Scientist: The target is the SSB domain of single-stranded DNA-binding protein 2 from Streptomyces coelicolor: MAGETVITVVGNLVDDPELRFTPSGAAVAKFRVASTPRTFDRQTNEWKDGESLFLTCSVWRQAAENVAESLQRGMRVIVQGRLKQRSYEDREGVKRTVYELDVDEVGASL

The starting nanobody, numbered sequentially rather than by an antibody scheme, is: EVQLVESGGRLVRTGGSLRLSCAASGLTYSSYADSWFRQAPGKEREVVADITGSAGETWHADFVKGRFTISRDNAKNTVYLQMNSLKPEDTAVYYCARLLALFPDEGVHWGQGTQVTVSS

Predicted starting complex, target first:
Amino acid sequence: MAGETVITVVGNLVDDPELRFTPSGAAVAKFRVASTPRTFDRQTNEWKDGESLFLTCSVWRQAAENVAESLQRGMRVIVQGRLKQRSYEDREGVKRTVYELDVDEVGASL
Amino acid sequence: EVQLVESGGRLVRTGGSLRLSCAASGLTYSSYADSWFRQAPGKEREVVADITGSAGETWHADFVKGRFTISRDNAKNTVYLQMNSLKPEDTAVYYCARLLALFPDEGVHWGQGTQVTVSS
């Protein structure tokens, strides 16, 4: 696919994965990853947490079932996928922008 | 809201071929799966094929494997079912369906169906 944005994100699961099935029986799992950068503070000689990136991820089929069986809230993961941005207006007329990572590969970061 | 419209169903002879189309409209907030189902008179609706995510991984039921192929045209927001080597047993109303990954509480979006009739 030309022009797609492929990214790799390392972070921690915010929630347990949510597993669902389509009417055809294909699995999909939803999970959120928090990626928190660290910066070195020379005044304290310590690493400090920066602002977190939260990313909603979806994964399909066997990988979805594997995620639901193997991963849980708090676990550190490596996720690679196709980043999508979508916009809509909610019921109150507020413009919302959502980002989703359509996952190609996911695994525990040991 | 997603709306799906199937087309292309008609009468064909045994051994013939037919291409069904499912045109989707409306806003899509996330990745999705598209599926083809069929329902013959007096029988339960059964899954024929599906295609999932932006990678477009496909699956086909054993009873159509090698004969039917699901595909997708992203530019036209259309999913297809190419049906070859048709048999009288393939006679049914064919439906397309879409499920959004991130908004599963919306349920499944269904088309109204298109009739395929295979004569001997």
């Amino acid at each position: 696919m030309a022009g797609e944005t492929v990214i790799t994100v390392v972070g921690n699961l915010v929630d347990d994965p949510e597993l669902r099935f389509t009417p055809s029986g294909a699995a999909v799992a939803k999970f959120r990853v928090a990626s928190t950068p660290r910066t070195f503070d020379r005044q304290t000689n310590e690493w400090k947490d920066g602002e977190s990136l939260f990313l909603t991820c979806s994964v399909w089929r066997q990988a979805a079932e594997n995620v639901a069986e193997s991963l849980q809230r708090g676990m550190r993961v490596i996720v690679q996928g196709r980043l999508k941005q979508r916009s809509y207006e909610d019921r109150e007329g507020v413009k919302r922008t959502v980002y989703e990572l359509d996952v190609d590969e996911v695994g525990a970061s040991l | 809201e997603v709306q799906l419209v199937e087309s292309g169903g008609r009468l064909v002879r045994t051994g013939g071929s037919l291409r069904l189309s499912c045109a989707a409209s409306g806003l899509t907030y996330s990745s999705y799966a598209d599926s083809w189902f069929r329902q013959a008179p007096g029988k339960e609706r059964e899954v024929v094929a599906d295609i999932t995510g932006s990678a477009g991984e496909t699956w086909h039921a054993d009873f159509v494997k090698g004969r039917f192929t699901i595909s997708r045209d992203n530019a036209k927001n259309t999913v297809y079912l190419q049906m070859n080597s048709l048999k009288p047993e393939d006679t049914a109303v064919y439906y397309c369906a879409r499920l959004l990954a991130l908004f599963p509480d919306e349920g499944v979006h269904w088309g109204q169906g298109t009739q395929v009739t295979v004569s001997s």

All structures and changes in binding here are predictions, not measurements.

Is the first step good or bad for binding: the binder's Ser31 to Met and Ser35 to Asn in CDR1, with Asp105 to Tyr in CDR3?

Colleague: Bad, by prediction. Ser31 hydrogen-bonds to the target's Ser58 and Trp60, whereas Met lies against its Lys84, Glu100, Leu101 and Asp102. Asn35 gains a hydrogen bond to target Ser24, and Tyr105 grazes target Arg86. A greasy Met may suit those mostly charged neighbours poorly, though no mutation is isolated. The starting design remains the current lead.

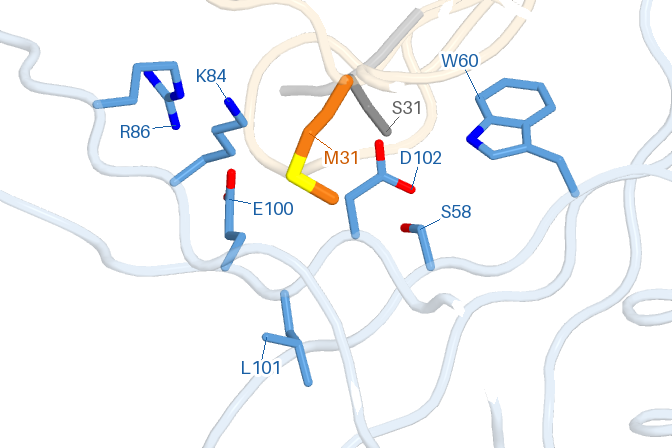
Binder Ser31 to Met, old side chain gray and new orange, with target residues including Ser58, Trp60 and Asp102 in blue. In every panel, a dashed line is a polar contact in that particular model; a bond that most other predictions lack is treated as absent in the text.

Scientist: Are Tyr29 to Arg, Ser31 to Met and Leu102 to Tyr likely to strengthen binding?

Colleague: No, they are predicted to weaken it. Met31 again gives up serine's hydrogen bonds, and Arg29 loses a faint contact with target Arg86. In CDR3, Leu102 rests on the target's Lys30, Thr56, Ser58 and Glu100. Tyr hydrogen-bonds to that serine and reaches target Arg86, but leaves the lysine and threonine.

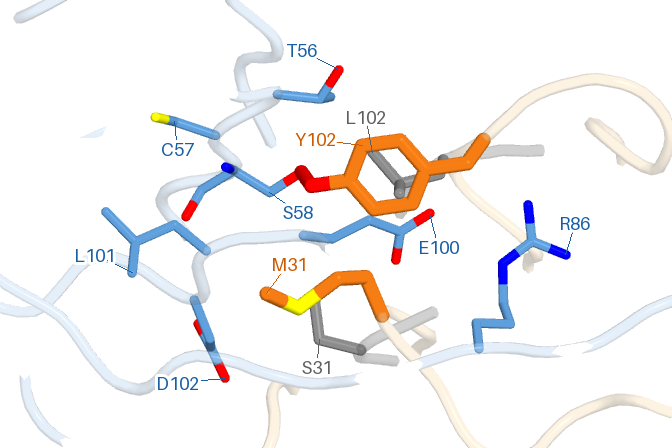
Binder Leu102 to Tyr and Ser31 to Met, with target Ser58, Arg86, Glu100 and Asp102.

Scientist: Tell me whether Tyr32 to Pro, Gly53 to Ser and Val108 to Asp help or hurt.

Colleague: They hurt predicted binding. Val108 in CDR3 sits against target Pro23, a nonpolar contact that Asp loses, while binder positions 32 and 53 stay marginal. The pose shifts, bringing binder Leu27 onto target Tyr88 but breaking the salt bridge from binder Asp50 to target Arg61.

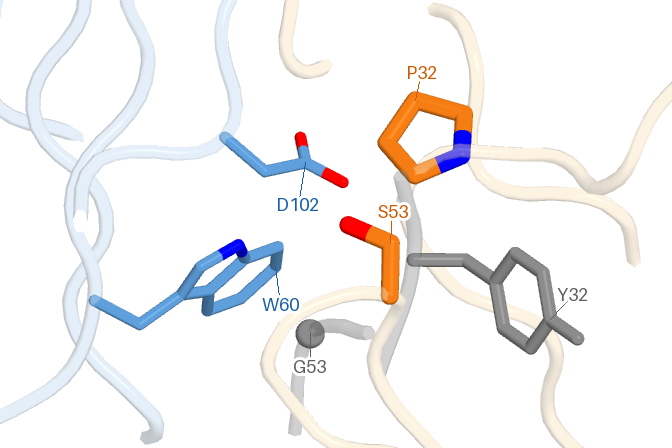
Binder Gly53 to Ser and Tyr32 to Pro, with target Trp60 and Asp102.

Scientist: Good or bad for binding: Thr28 to Val, Thr52 to Asn and Asp105 to Tyr?

Colleague: Very bad, as computed. Of the original residues, only Thr52 in CDR2 steadily engages the target, lying against its Trp60 and Arg61 and hydrogen-bonding to the arginine. Asn lacks threonine's methyl group and may fit less well, but the variant cannot be placed reliably enough to tell.

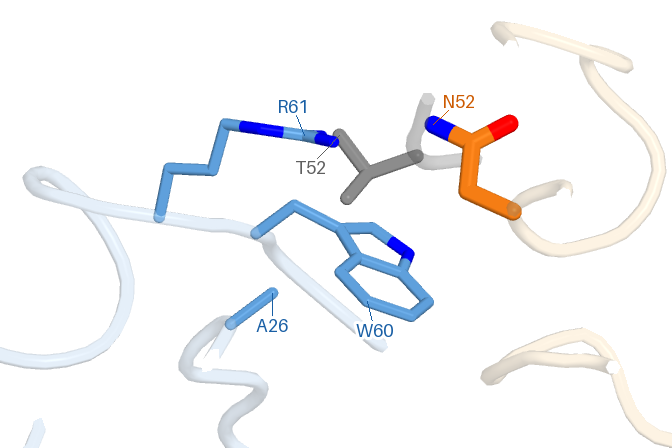
Binder Thr52 to Asn, with target Ala26, Trp60 and Arg61.

Scientist: Would Tyr29 to Leu, Thr52 to Asp and Ser54 to Gly strengthen binding?

Colleague: No, weaker binding is expected, and the new geometry is uncertain. Asp would put a charge beside the target's Trp60 ring, and Gly removes the hydroxyl through which Ser54, in CDR2, bonds to target Asp102. Either could contribute.

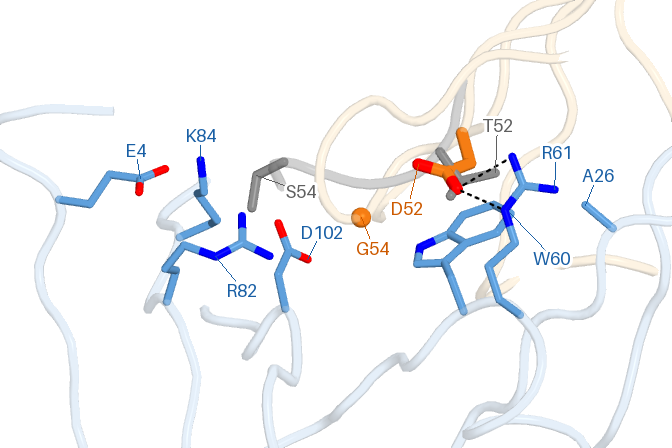
Binder Thr52 to Asp and Ser54 to Gly, with target Trp60, Arg61, Arg82 and Asp102.

Scientist: Do Thr28 to Gln, Thr52 to Asp and Ser54 to Glu help or hurt?

Colleague: They hurt badly in the prediction, with no trustworthy pose. Judging from the current lead, Glu54 would replace a hydrogen-bond donor with a negative charge near target Asp102, so repulsion may add to any cost of Asp52.

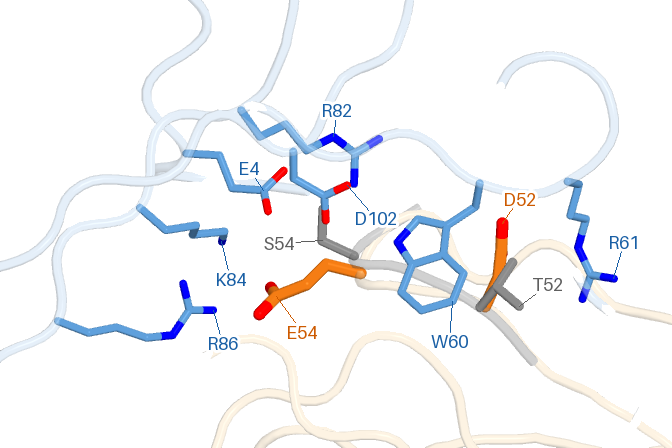
Binder Ser54 to Glu and Thr52 to Asp, overlaid on the earlier design's pose, with target Trp60, Arg61, Arg82 and Asp102.

Scientist: Are Leu99 to Glu and Leu100 to Phe, both in CDR3, good or bad for binding?

Colleague: Good, by prediction, and this becomes the current lead. Glu99 keeps leucine's contact with target Thr22 and adds a salt bridge to target Arg20. Leu100 has no stable contact, but the backbones of binder Phe100 and Ala101 now hydrogen-bond to that arginine. Binder Asp50 also gains a backbone bond to target Arg61. Engaging the arginines plausibly helps, though neither mutation can take sole credit.

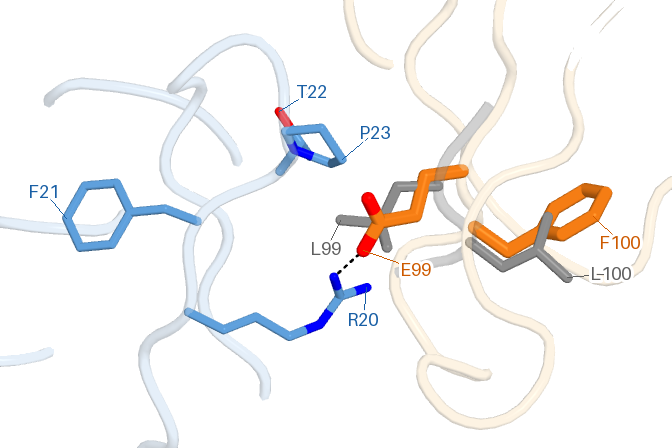
Binder Leu99 to Glu and Leu100 to Phe, with target Arg20 and Thr22.

Scientist: Is neighbouring Ala101 to Tyr likely to strengthen binding?

Colleague: No, modelled binding weakens. Ala101 sits against target Trp60. Tyr also spreads over the target's Arg20, Val28 and Lys30, but loses the backbone bond to the arginine. Binder Ser31 loses its hydrogen bond to the tryptophan, and binder Glu106 approaches the like-charged target Glu18. The ring seems too bulky to fit without disturbing its surroundings.

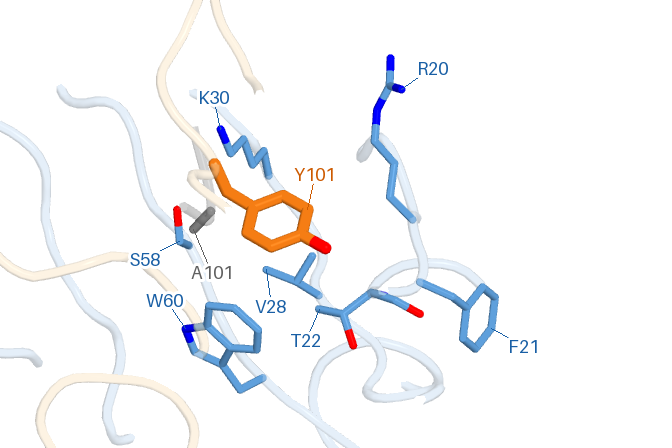
Binder Ala101 to Tyr, with target Arg20, Val28, Lys30 and Trp60.

Scientist: Say whether Ser30 to Trp, Ser31 to Lys and Val108 to Tyr help or hurt.

Colleague: They are predicted to hurt greatly. In the current lead, Ser31 nestles among the target's Trp60, Glu100 and Asp102, Ser30 is peripheral, and Val108 meets target Pro23. Every replacement is larger, so crowding is plausible, but there is no dependable structure to confirm it.

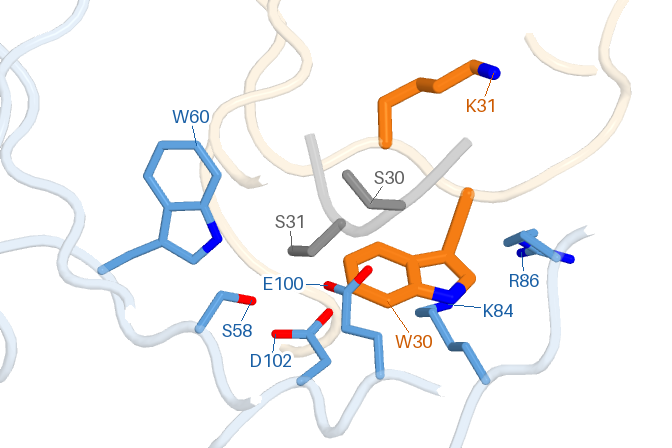
Binder Ser31 to Lys and Ser30 to Trp, overlaid on the earlier design's pose, with target Trp60, Arg86, Glu100 and Asp102.

Scientist: Good or bad: Ser31 to Asn, Thr52 to Val and Phe103 to Tyr?

Colleague: Neither, as predicted binding is about the same, so the current lead stays. Asn31 hydrogen-bonds to the target's Ser58 and Trp60. Val52, shaped like threonine, keeps the packing but loses the hydrogen bond to target Arg61. In CDR3, Phe103 only brushes the target, while Tyr meets its Arg86 and bonds to its Glu100. Gains and losses may cancel.

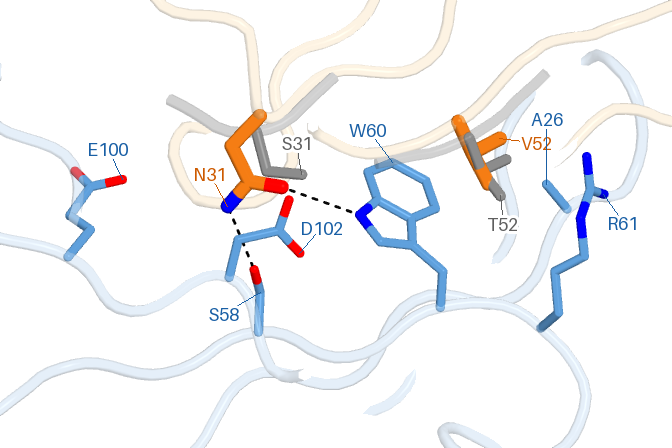
Binder Ser31 to Asn and Thr52 to Val, with target Ser58, Trp60, Arg61 and Asp102.

Scientist: Is Thr52 to Ile, with Glu99 to Leu and Phe100 to Leu, likely to strengthen binding?

Colleague: No, it is expected to weaken it sharply. Ile52 still lies on the target's Trp60 and Arg61 but has no hydroxyl to bond with. Restoring the leucines also removes their positions' salt bridge and backbone bond to target Arg20. Since that undoes an earlier gain, Ile cannot be blamed alone.

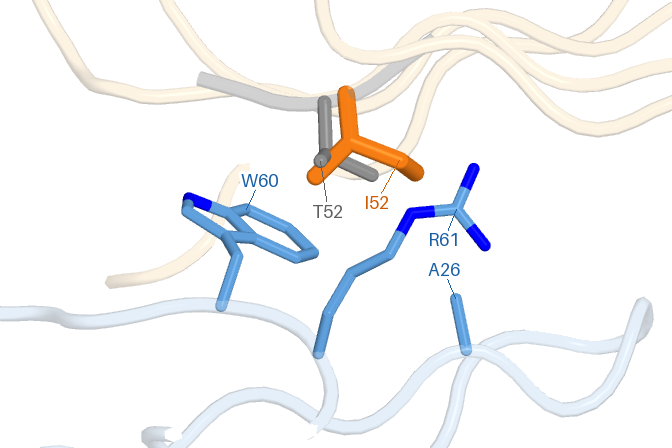
Binder Thr52 to Ile, with target Ala26, Trp60 and Arg61.

Scientist: Do Ser31 to Tyr, Thr52 to Tyr and Pro104 to Asp help or hurt?

Colleague: They hurt severely, as modelled, and no credible pose emerges. The tyrosines replace small residues beside target Trp60 and may not fit. Pro104 in CDR3 leans on target Arg20. Asp could in principle pair with that charge, but gives up proline's rigidity.

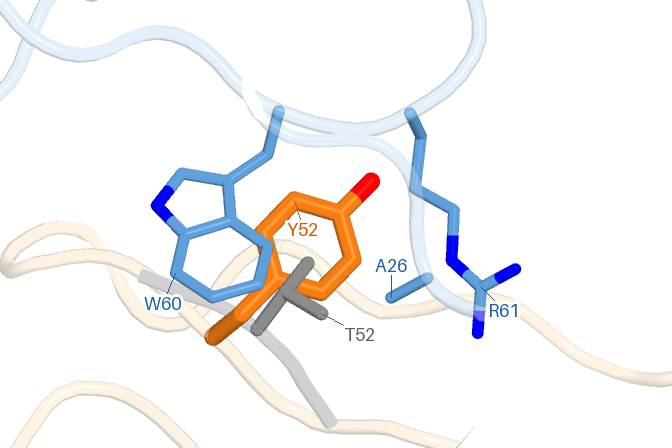
Binder Thr52 to Tyr, with target Ala26, Trp60 and Arg61.

Scientist: Is Ser31 to Thr, by itself, good or bad for binding?

Colleague: Good, the prediction says, and it joins the current lead. Serine's side chain hydrogen-bonds to the target's Trp60 and Asp102. Thr rests against both and bonds to target Glu100 instead, keeping the backbone bond there too. Its extra methyl probably fills a little space while the hydroxyl still serves the polar surroundings.

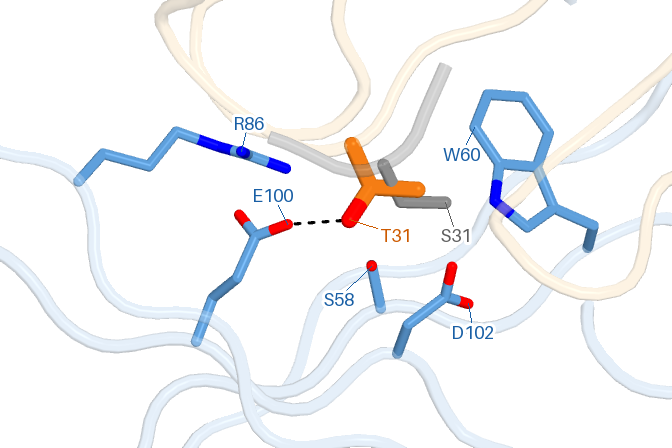
Binder Ser31 to Thr, with target Trp60, Glu100 and Asp102.

Scientist: Is Ser54 to Ala likely to strengthen binding?

Colleague: No, computed binding falls. Ala keeps the backbone bonds to the target's Arg82 and Asp102 and sits against both, but the side-chain hydrogen bond to the aspartate disappears. That suggests the hydroxyl is worth more here than nonpolar contact.

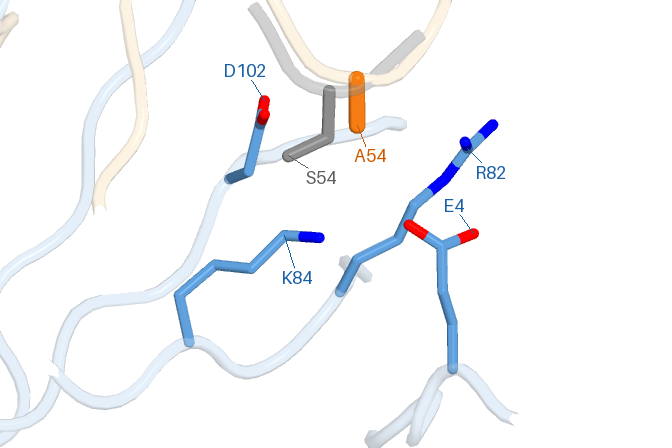
Binder Ser54 to Ala, with target Arg82, Lys84 and Asp102.

Scientist: Tell me whether Ser30 to Gly, Glu99 to Ala and Phe103 to Gln help or hurt.

Colleague: They help predicted binding, and all are carried forward. Ala99 still touches target Thr22, but the salt bridge and nearby backbone bonds to target Arg20 are gone. Gly30 stays at the fringe, and neither Phe103 nor Gln103 holds a lasting contact. Elsewhere, binder Ser54 settles against target Arg82 and bonds to target Lys84, while binder Pro104 reaches target Thr22. The loops may seat better, but the mutated residues' own contacts do not explain the gain.

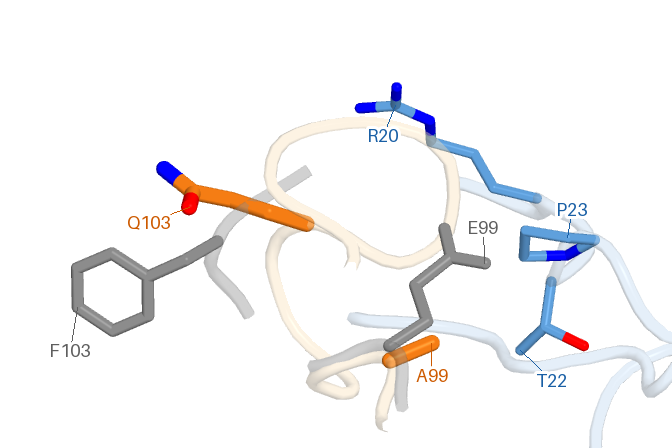
Binder Glu99 to Ala and Phe103 to Gln, with target Arg20, Thr22 and Pro23.

Scientist: Good or bad for binding: Thr58 to Ala, in CDR2?

Colleague: Neither, by prediction, so the current lead keeps Thr. Both side chains merely skim target Arg61, which probably leaves little to gain or lose.

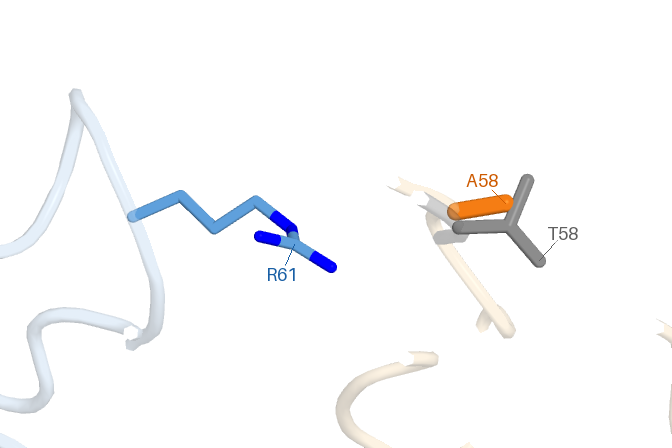
Binder Thr58 to Ala, with target Arg61.

Scientist: Are Tyr32 to Leu in CDR1 and Ile51 to Gln in CDR2 likely to strengthen binding?

Colleague: No, much weaker binding is predicted. Tyr32 only grazes target Trp60, whereas Leu presses on it and on target Arg86. Position 51 stays marginal. However, binder Ser54 loses bonds to the target's Arg82 and Lys84, and binder Ala99 leaves target Thr22. The original residues may support the loops' shapes.

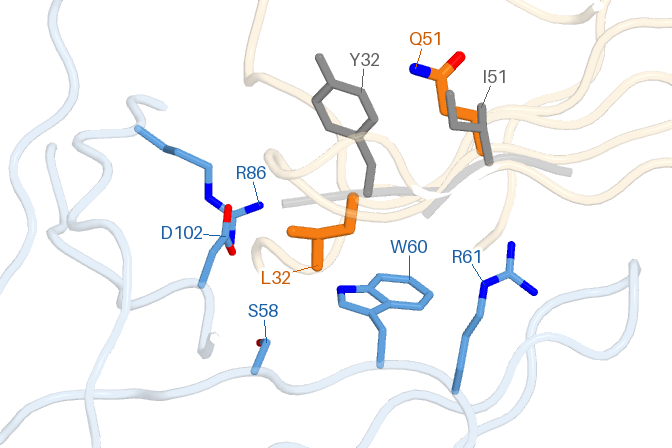
Binder Tyr32 to Leu and Ile51 to Gln, with target Trp60, Arg61 and Arg86.

Scientist: Which design comes out best overall?

Colleague: The one carrying Ser30 to Gly, Ser31 to Thr, Leu99 to Ala, Leu100 to Phe and Phe103 to Gln. It is predicted to bind far better than the start, with moderate confidence in its interface: EVQLVESGGRLVRTGGSLRLSCAASGLTYGTYADSWFRQAPGKEREVVADITGSAGETWHADFVKGRFTISRDNAKNTVYLQMNSLKPEDTAVYYCARAFALQPDEGVHWGQGTQVTVSS

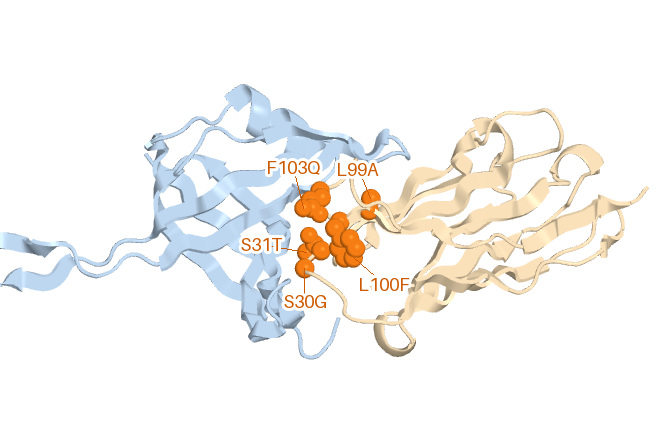
The final complex, target pale blue and binder pale orange, with side chains that differ from the start as orange spheres.

Scientist: What does this target want from a binder?

Colleague: The predictions favor compact side chains around the target's Trp60 and the charged strand residues nearby. Single mutations give the clearest evidence: Thr over Ser at binder position 31, Ser over Ala at 54 facing target Asp102, and Ala over Tyr at 101. Binder Thr52 offers both packing and a hydrogen bond, though Val is tolerated in one combination.

In the modelled interface, the binder's acidic Asp50 and Glu57 pair with target Arg61, and its Asp105 with target Arg20. Its nonpolar Phe37, Val47, Ala99, Pro104 and Val108 cover the target's Thr22 to Ser24 stretch, and its Leu102 lies across the strands. A salt bridge from position 99 appears dispensable.

The predictions disfavor long or bulky residues at binder positions 31 and 101, losing the hydroxyl at 54, and Asp, Asn or Tyr at 52. The warnings for 31 and 52 are less certain, because they rest on combined mutations.